# Fitting a nanobody to a mixed surface on a Micrococcus protein

A surface that interleaves greasy and polar groups poses a chemical problem: a binder must cover the hydrocarbon without stranding charges or backbone groups away from water. The target here, a Micrococcus protein annotated "Sporulation and spore germination" (possibly a single domain of it), presents such a surface across its helices, strands and loops. The binder is a 118-residue nanobody.

Target sequence: MSPSSSVSPTDEDPMIGHQASPVHVFWVLEGGAGSEGDPLGCGDSLVMSSVQGMDPALTGAERVEAAIEALLAPRDREVGERGLTTALAESDLNLQGVEISGDTVTVHLTGQLTSAGTCDDPRIIGQLEQTALVNAGVSTAHILVDGTPVQDLLSTKD

Starting nanobody: QVQLVETGGGLVQAGGSLRLSCATSGFTSSLDLMGWYRQAPGKERELVASIISDVATNYADSVKGRFTISRDNAKNTISLEMNSLKPDDTAVYYCNIKNLFNKDYDNWGQGTQVTVSS

All structures are computed, and each effect comes from comparing predicted interfaces rather than from measurement. Numbering is sequential along each chain, not by an antibody scheme. Mutations are always in the binder, and each trial is compared with the parent sequence, the best design up to that point.

In the starting model, binder L33, S50 and N58 meet the target's G137–S139 loop, while framework Y37 and L47 engage target D103. From CDR3, L100 and F101 reach the region around target Q130.

## Trial 1: L33M + L100I

L33M + L100I is predicted to be deleterious. M33 keeps leucine's contacts with target G137, V138 and S139. In contrast, I100 gives up a backbone hydrogen bond to target Q130 and contact with L133, resting on V134 as the pose shifts. Isoleucine's branching near the backbone may fit poorly, though neither mutation is tested alone.

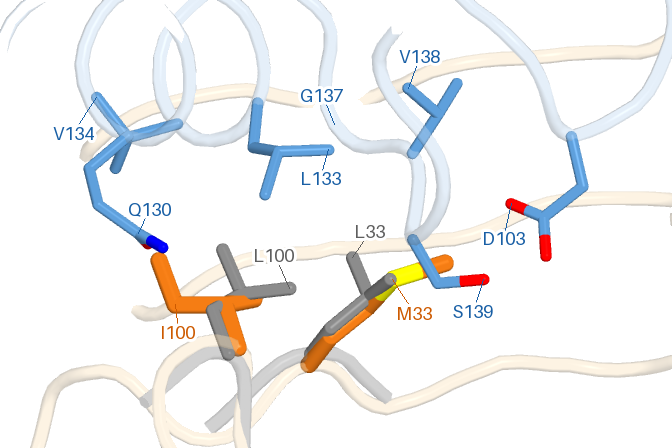
L33M + L100I near target Q130, L133, V134 and G137–S139, with old side chains gray, new ones orange and target residues blue. Only one of the repeated predictions is pictured each time, with dashes for its possible hydrogen bonds; a bond that most other predictions lack is treated as absent in the text.

## Trial 2: L31K + S50Y

L31K + S50Y brings a large predicted loss, and the binder cannot be placed reliably. In the parent, L31 lies against target M48 and S50 hydrogen-bonds to the backbone of target G137. Lysine adds charge at a nonpolar contact, and tyrosine may be too bulky to replace serine.

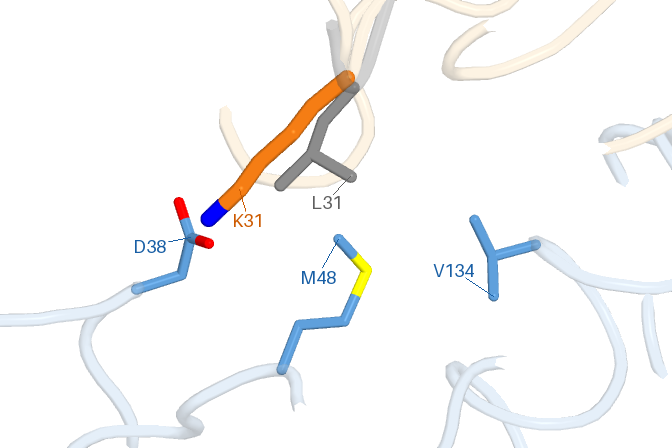
L31K laid onto the parent's pose, with target D38, M48 and V134.

## Trial 3: S50L + N58H + K98S

S50L + N58H + K98S is predicted to destabilize the complex severely, leaving its arrangement uncertain. Leucine cannot reproduce the S50 hydrogen bond. Histidine alters the side chain that bonds to the target's G102 backbone, and serine may fall short of target S139, which K98 touches. Any of these could contribute.

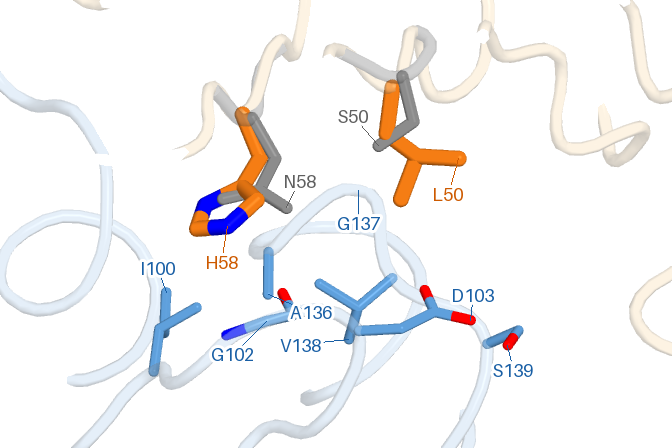
S50L and N58H laid onto the parent's pose, with target G102, D103 and G137–S139.

## Trial 4: S53N + F101L

S53N + F101L is predicted to be beneficial. Position 53 has no persistent target contact before or after. L101 loses phenylalanine's contact with target F26 but retains D38, L46 and Q130. Meanwhile, binder S29 gains a hydrogen bond to target D38, and binder L31 settles against that residue. The smaller leucine may let CDR1 approach, although N53 could act indirectly. Both mutations enter the parent sequence.

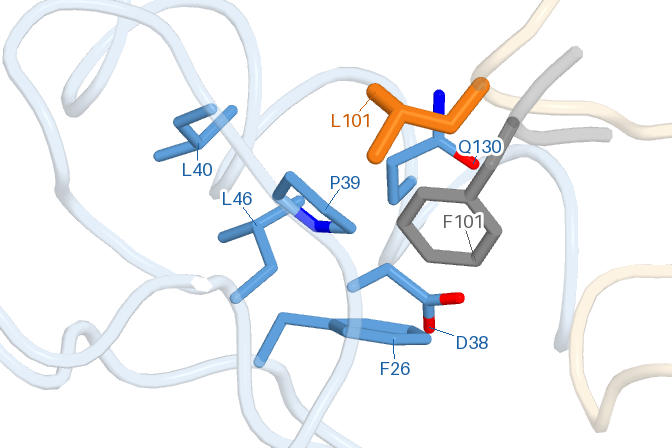
F101L among target F26, D38, L40, L46 and Q130.

## Trial 5: S29T + V55P + A56V

S29T + V55P + A56V yields a predicted gain. T29 drops the hydrogen bond to target D38. P55 loses valine's backbone bonds to target S21 and R63 and its contacts with H24 and V134. V56, like alanine, leans on target N135, while binder I52 draws away from target V134.

These contacts do not explain the gain, though proline and valine might usefully stiffen CDR2. All three mutations join the parent sequence.

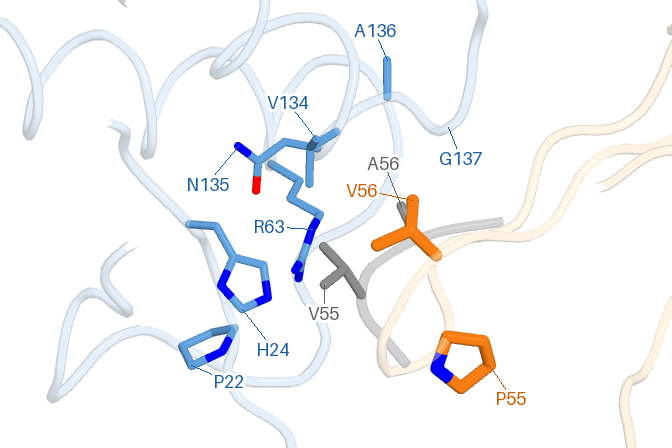
V55P and A56V beside target H24, R63, V134 and N135.

## Trial 6: L33S + L100F + L101K

L33S + L100F + L101K is predicted to be strongly deleterious, with no dependable binding geometry. Serine offers less surface to the target's G137–S139 loop, and phenylalanine adds bulk beside target L133. Lysine brings charge to a site where L101 touches target L40 and L46 as well as D38 and Q130. The individual costs cannot be separated.

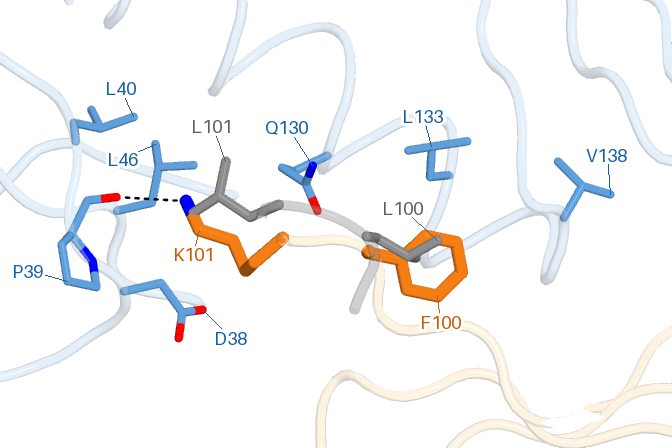
L100F and L101K near target D38, L40, L46, Q130 and L133.

## Trial 7: L33Q + N58F + L100Q

A large predicted loss follows L33Q + N58F + L100Q, and the docking is unresolved. The glutamines put polar amides where leucines cover target V138 and L133, while F58 has no side-chain group to bond with the target's G102 backbone. Polarity is plausibly mismatched in both directions.

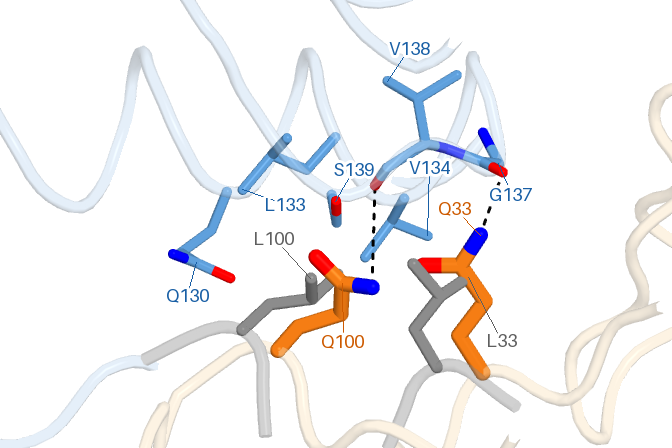
L33Q and L100Q with target Q130, L133 and G137–S139.

## Trial 8: L33W + V56G

L33W + V56G is predicted to destabilize the complex greatly, and no trustworthy placement emerges. Tryptophan may overfill the space leucine occupies against target G137–S139. Glycine removes the side chain touching target N135 and may loosen CDR2.

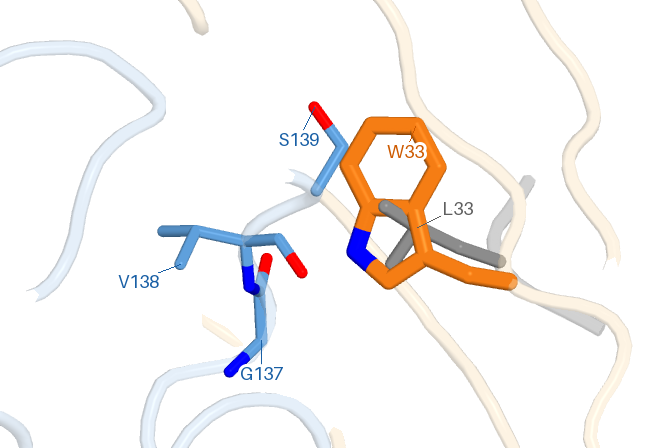
L33W facing target G137, V138 and S139.

## Trial 9: S30L + I52F

S30L + I52F produces a large predicted loss. S30 only grazes target D38 and M48, and L30 finds no lasting partner. F52 turns a marginal contact with target V134 into a firmer one. However, the pose shifts, separating binder L31 from target D38 and binder L101 from target L46. The added bulk may displace more valuable contacts.

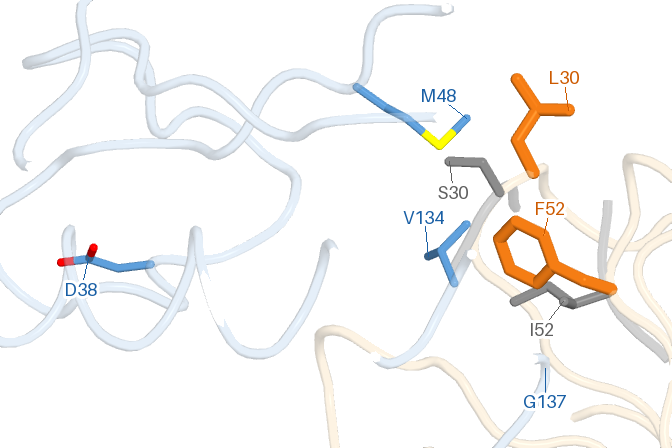
S30L and I52F near target D38, M48, V134 and G137.

## Trial 10: S30T + N58Y

S30T + N58Y is predicted to be deleterious. T30 merely brushes target M48. Y58 preserves the hydrogen bond to the target's G102 backbone and the V138 contact, and also reaches target I100. The binder shifts, bringing its I52 onto target V134, but its L31, L100 and L101 lose target D38, S139 and L46, respectively. The local gains apparently fail to compensate.

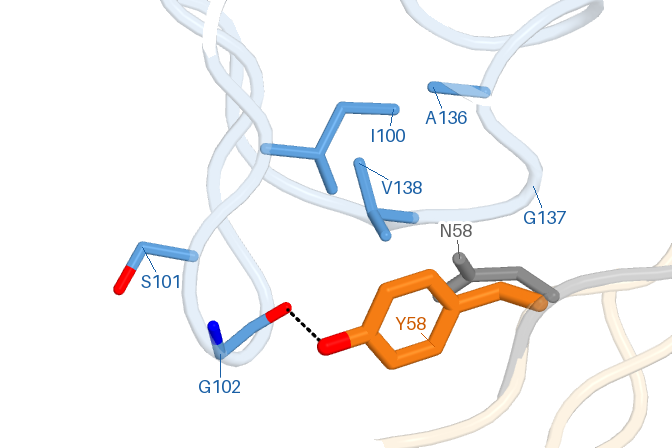
N58Y near target I100, G102 and V138, with the old binder laid onto the new pose.

## Trial 11: T29S + L33W + V56G

T29S + L33W + V56G is predicted to be strongly deleterious, with the binder's position undetermined. T29 has no steady target contact, and restoring the serine that once bonded to target D38 does not rescue the pair from trial 8. Crowding at position 33 and lost contact at 56 remain plausible causes.

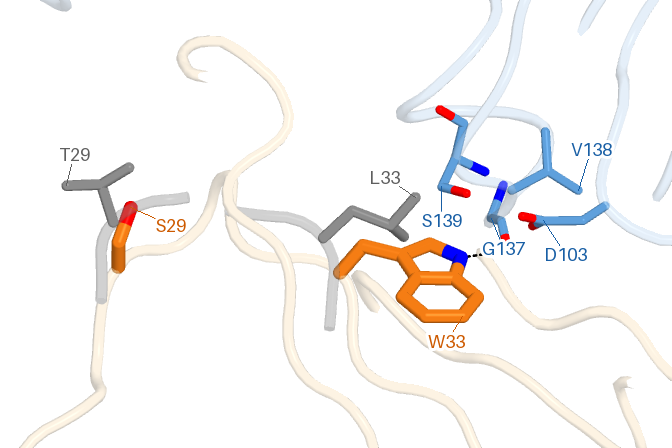
L33W and T29S, with target D103 and G137–S139.

## Trial 12: S30G + L100R

S30G + L100R gives a large predicted loss. G30 makes no sustained contact. R100 forms a salt bridge with target D38 and a hydrogen bond to Q130, but forfeits leucine's backbone bond and its contacts with L133 and S139.

In the shifted pose, binder K98 pairs with target D103 and binder V56 reaches target H24. Binder L31, L33 and L47 lose target F26, S139 and D103, respectively. Salt bridges, which must compete with water, seem a poor exchange for the original fit.

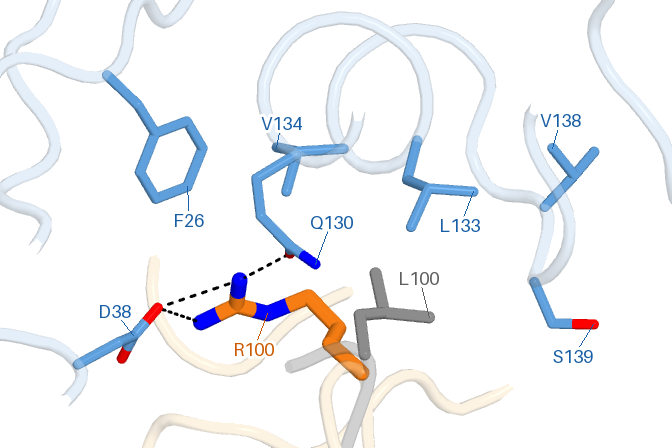
L100R amid target F26, D38, Q130, L133 and S139.

## Trial 13: D54S + V56A + L101Q

D54S + V56A + L101Q is predicted to destabilize the complex. D54 hydrogen-bonds to target H24, whereas in the shifted pose S54 bonds to H24, R63 and the V134 backbone. Binder P55 also bonds to target R63, and A56 still touches target N135. Q101 gains a hydrogen bond to target Q130 but abandons L40 and L46, which suggests that the new polar bonds do not repay the lost nonpolar contact.

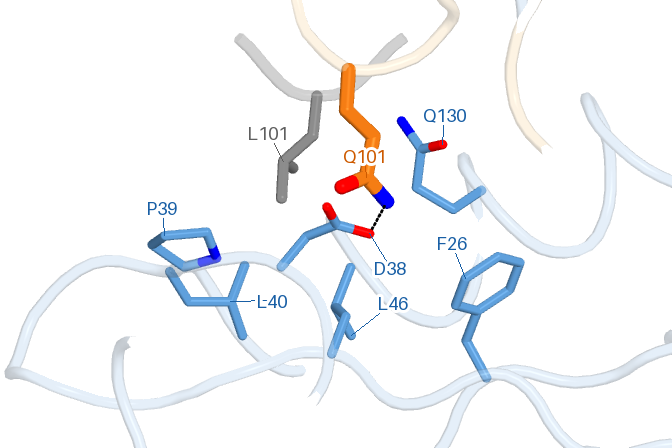
L101Q with target D38, L40, L46 and Q130.

## Trial 14: S30N + L101I

S30N + L101I results in a predicted loss. N30 only skims target M48. I101 keeps target D38 and Q130 but, like glutamine, misses L40 and L46. Binder I52 gains target V134, while binder L31 and L100 lose target D38 and S139. Isoleucine is as greasy as leucine, so shape probably matters, although N30 may share the cost.

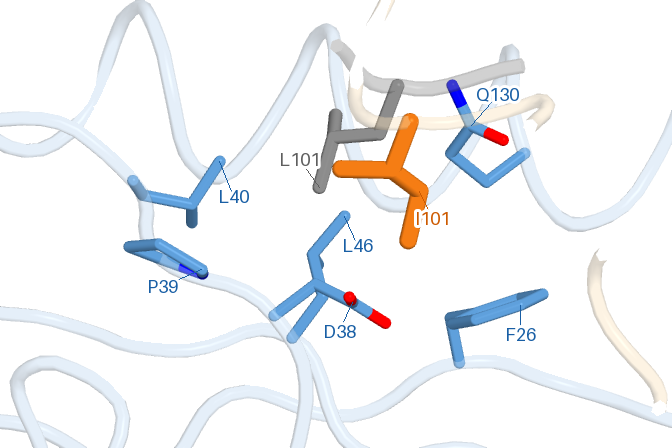
L101I among target D38, L40, L46 and Q130.

## Trial 15: L100F + K103N

L100F + K103N is predicted to be strongly deleterious, and no reliable complex is obtained. Binder K103 has only a glancing contact with target S139, whereas L100 engages Q130, L133 and S139. A poorly fitting ring is the likelier cause, consistent with trial 6, but it is not isolated.

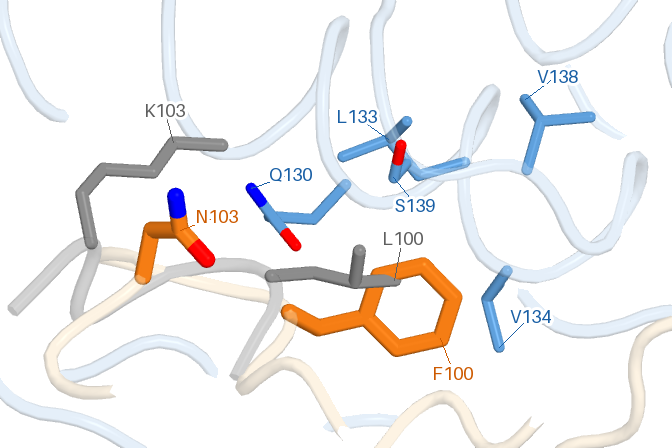
L100F and K103N beside target Q130, L133 and S139.

## The resulting sequence

The best design is that of trial 5, carrying S29T + S53N + V55P + A56V + F101L. Its interface is confidently modelled and represents a large predicted gain over the start.

Final nanobody: QVQLVETGGGLVQAGGSLRLSCATSGFTTSLDLMGWYRQAPGKERELVASIINDPVTNYADSVKGRFTISRDNAKNTISLEMNSLKPDDTAVYYCNIKNLLNKDYDNWGQGTQVTVSS

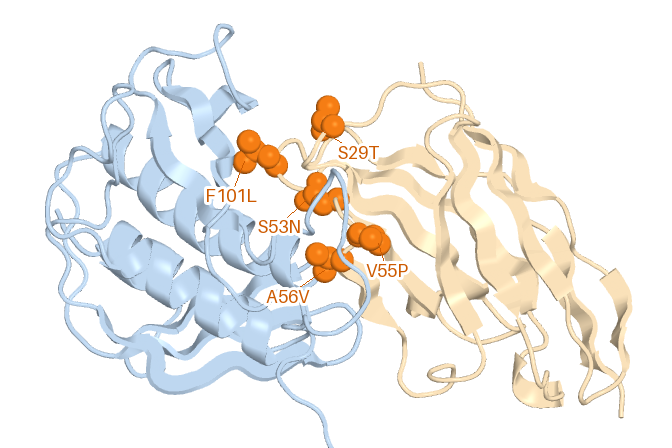
The final complex, with the target pale blue, the binder pale orange and side chains that differ from the start as orange spheres.

## What the target asks of a binder

The predictions favor medium-sized aliphatic side chains at the main contacts. Binder L31 meets target F26 and D38, L33 covers G137–S139, L100 lies against L133 and S139 while its backbone bonds to Q130, and L101 reaches D38, L40, L46 and Q130.

Around these leucines, the models favor compact polar side chains: binder S50 for the target's G137 backbone, N58 for the G102 backbone and D54 for H24. Binder Y37 and L47 engage target D103, V56 rests on target N135, and K98 touches target S139.

The predictions disfavor replacing the leucines at 33, 100 and 101 with aromatic or polar residues, or those at 100 and 101 with charged residues or isoleucine. They also disfavor added bulk at 50, 52 and 58, and no variant altering S30 shows a gain. Because mutations always come in groups, these preferences are inferences. Extra hydrogen bonds and salt bridges bring no predicted benefit in variants that also lose the leucine contacts.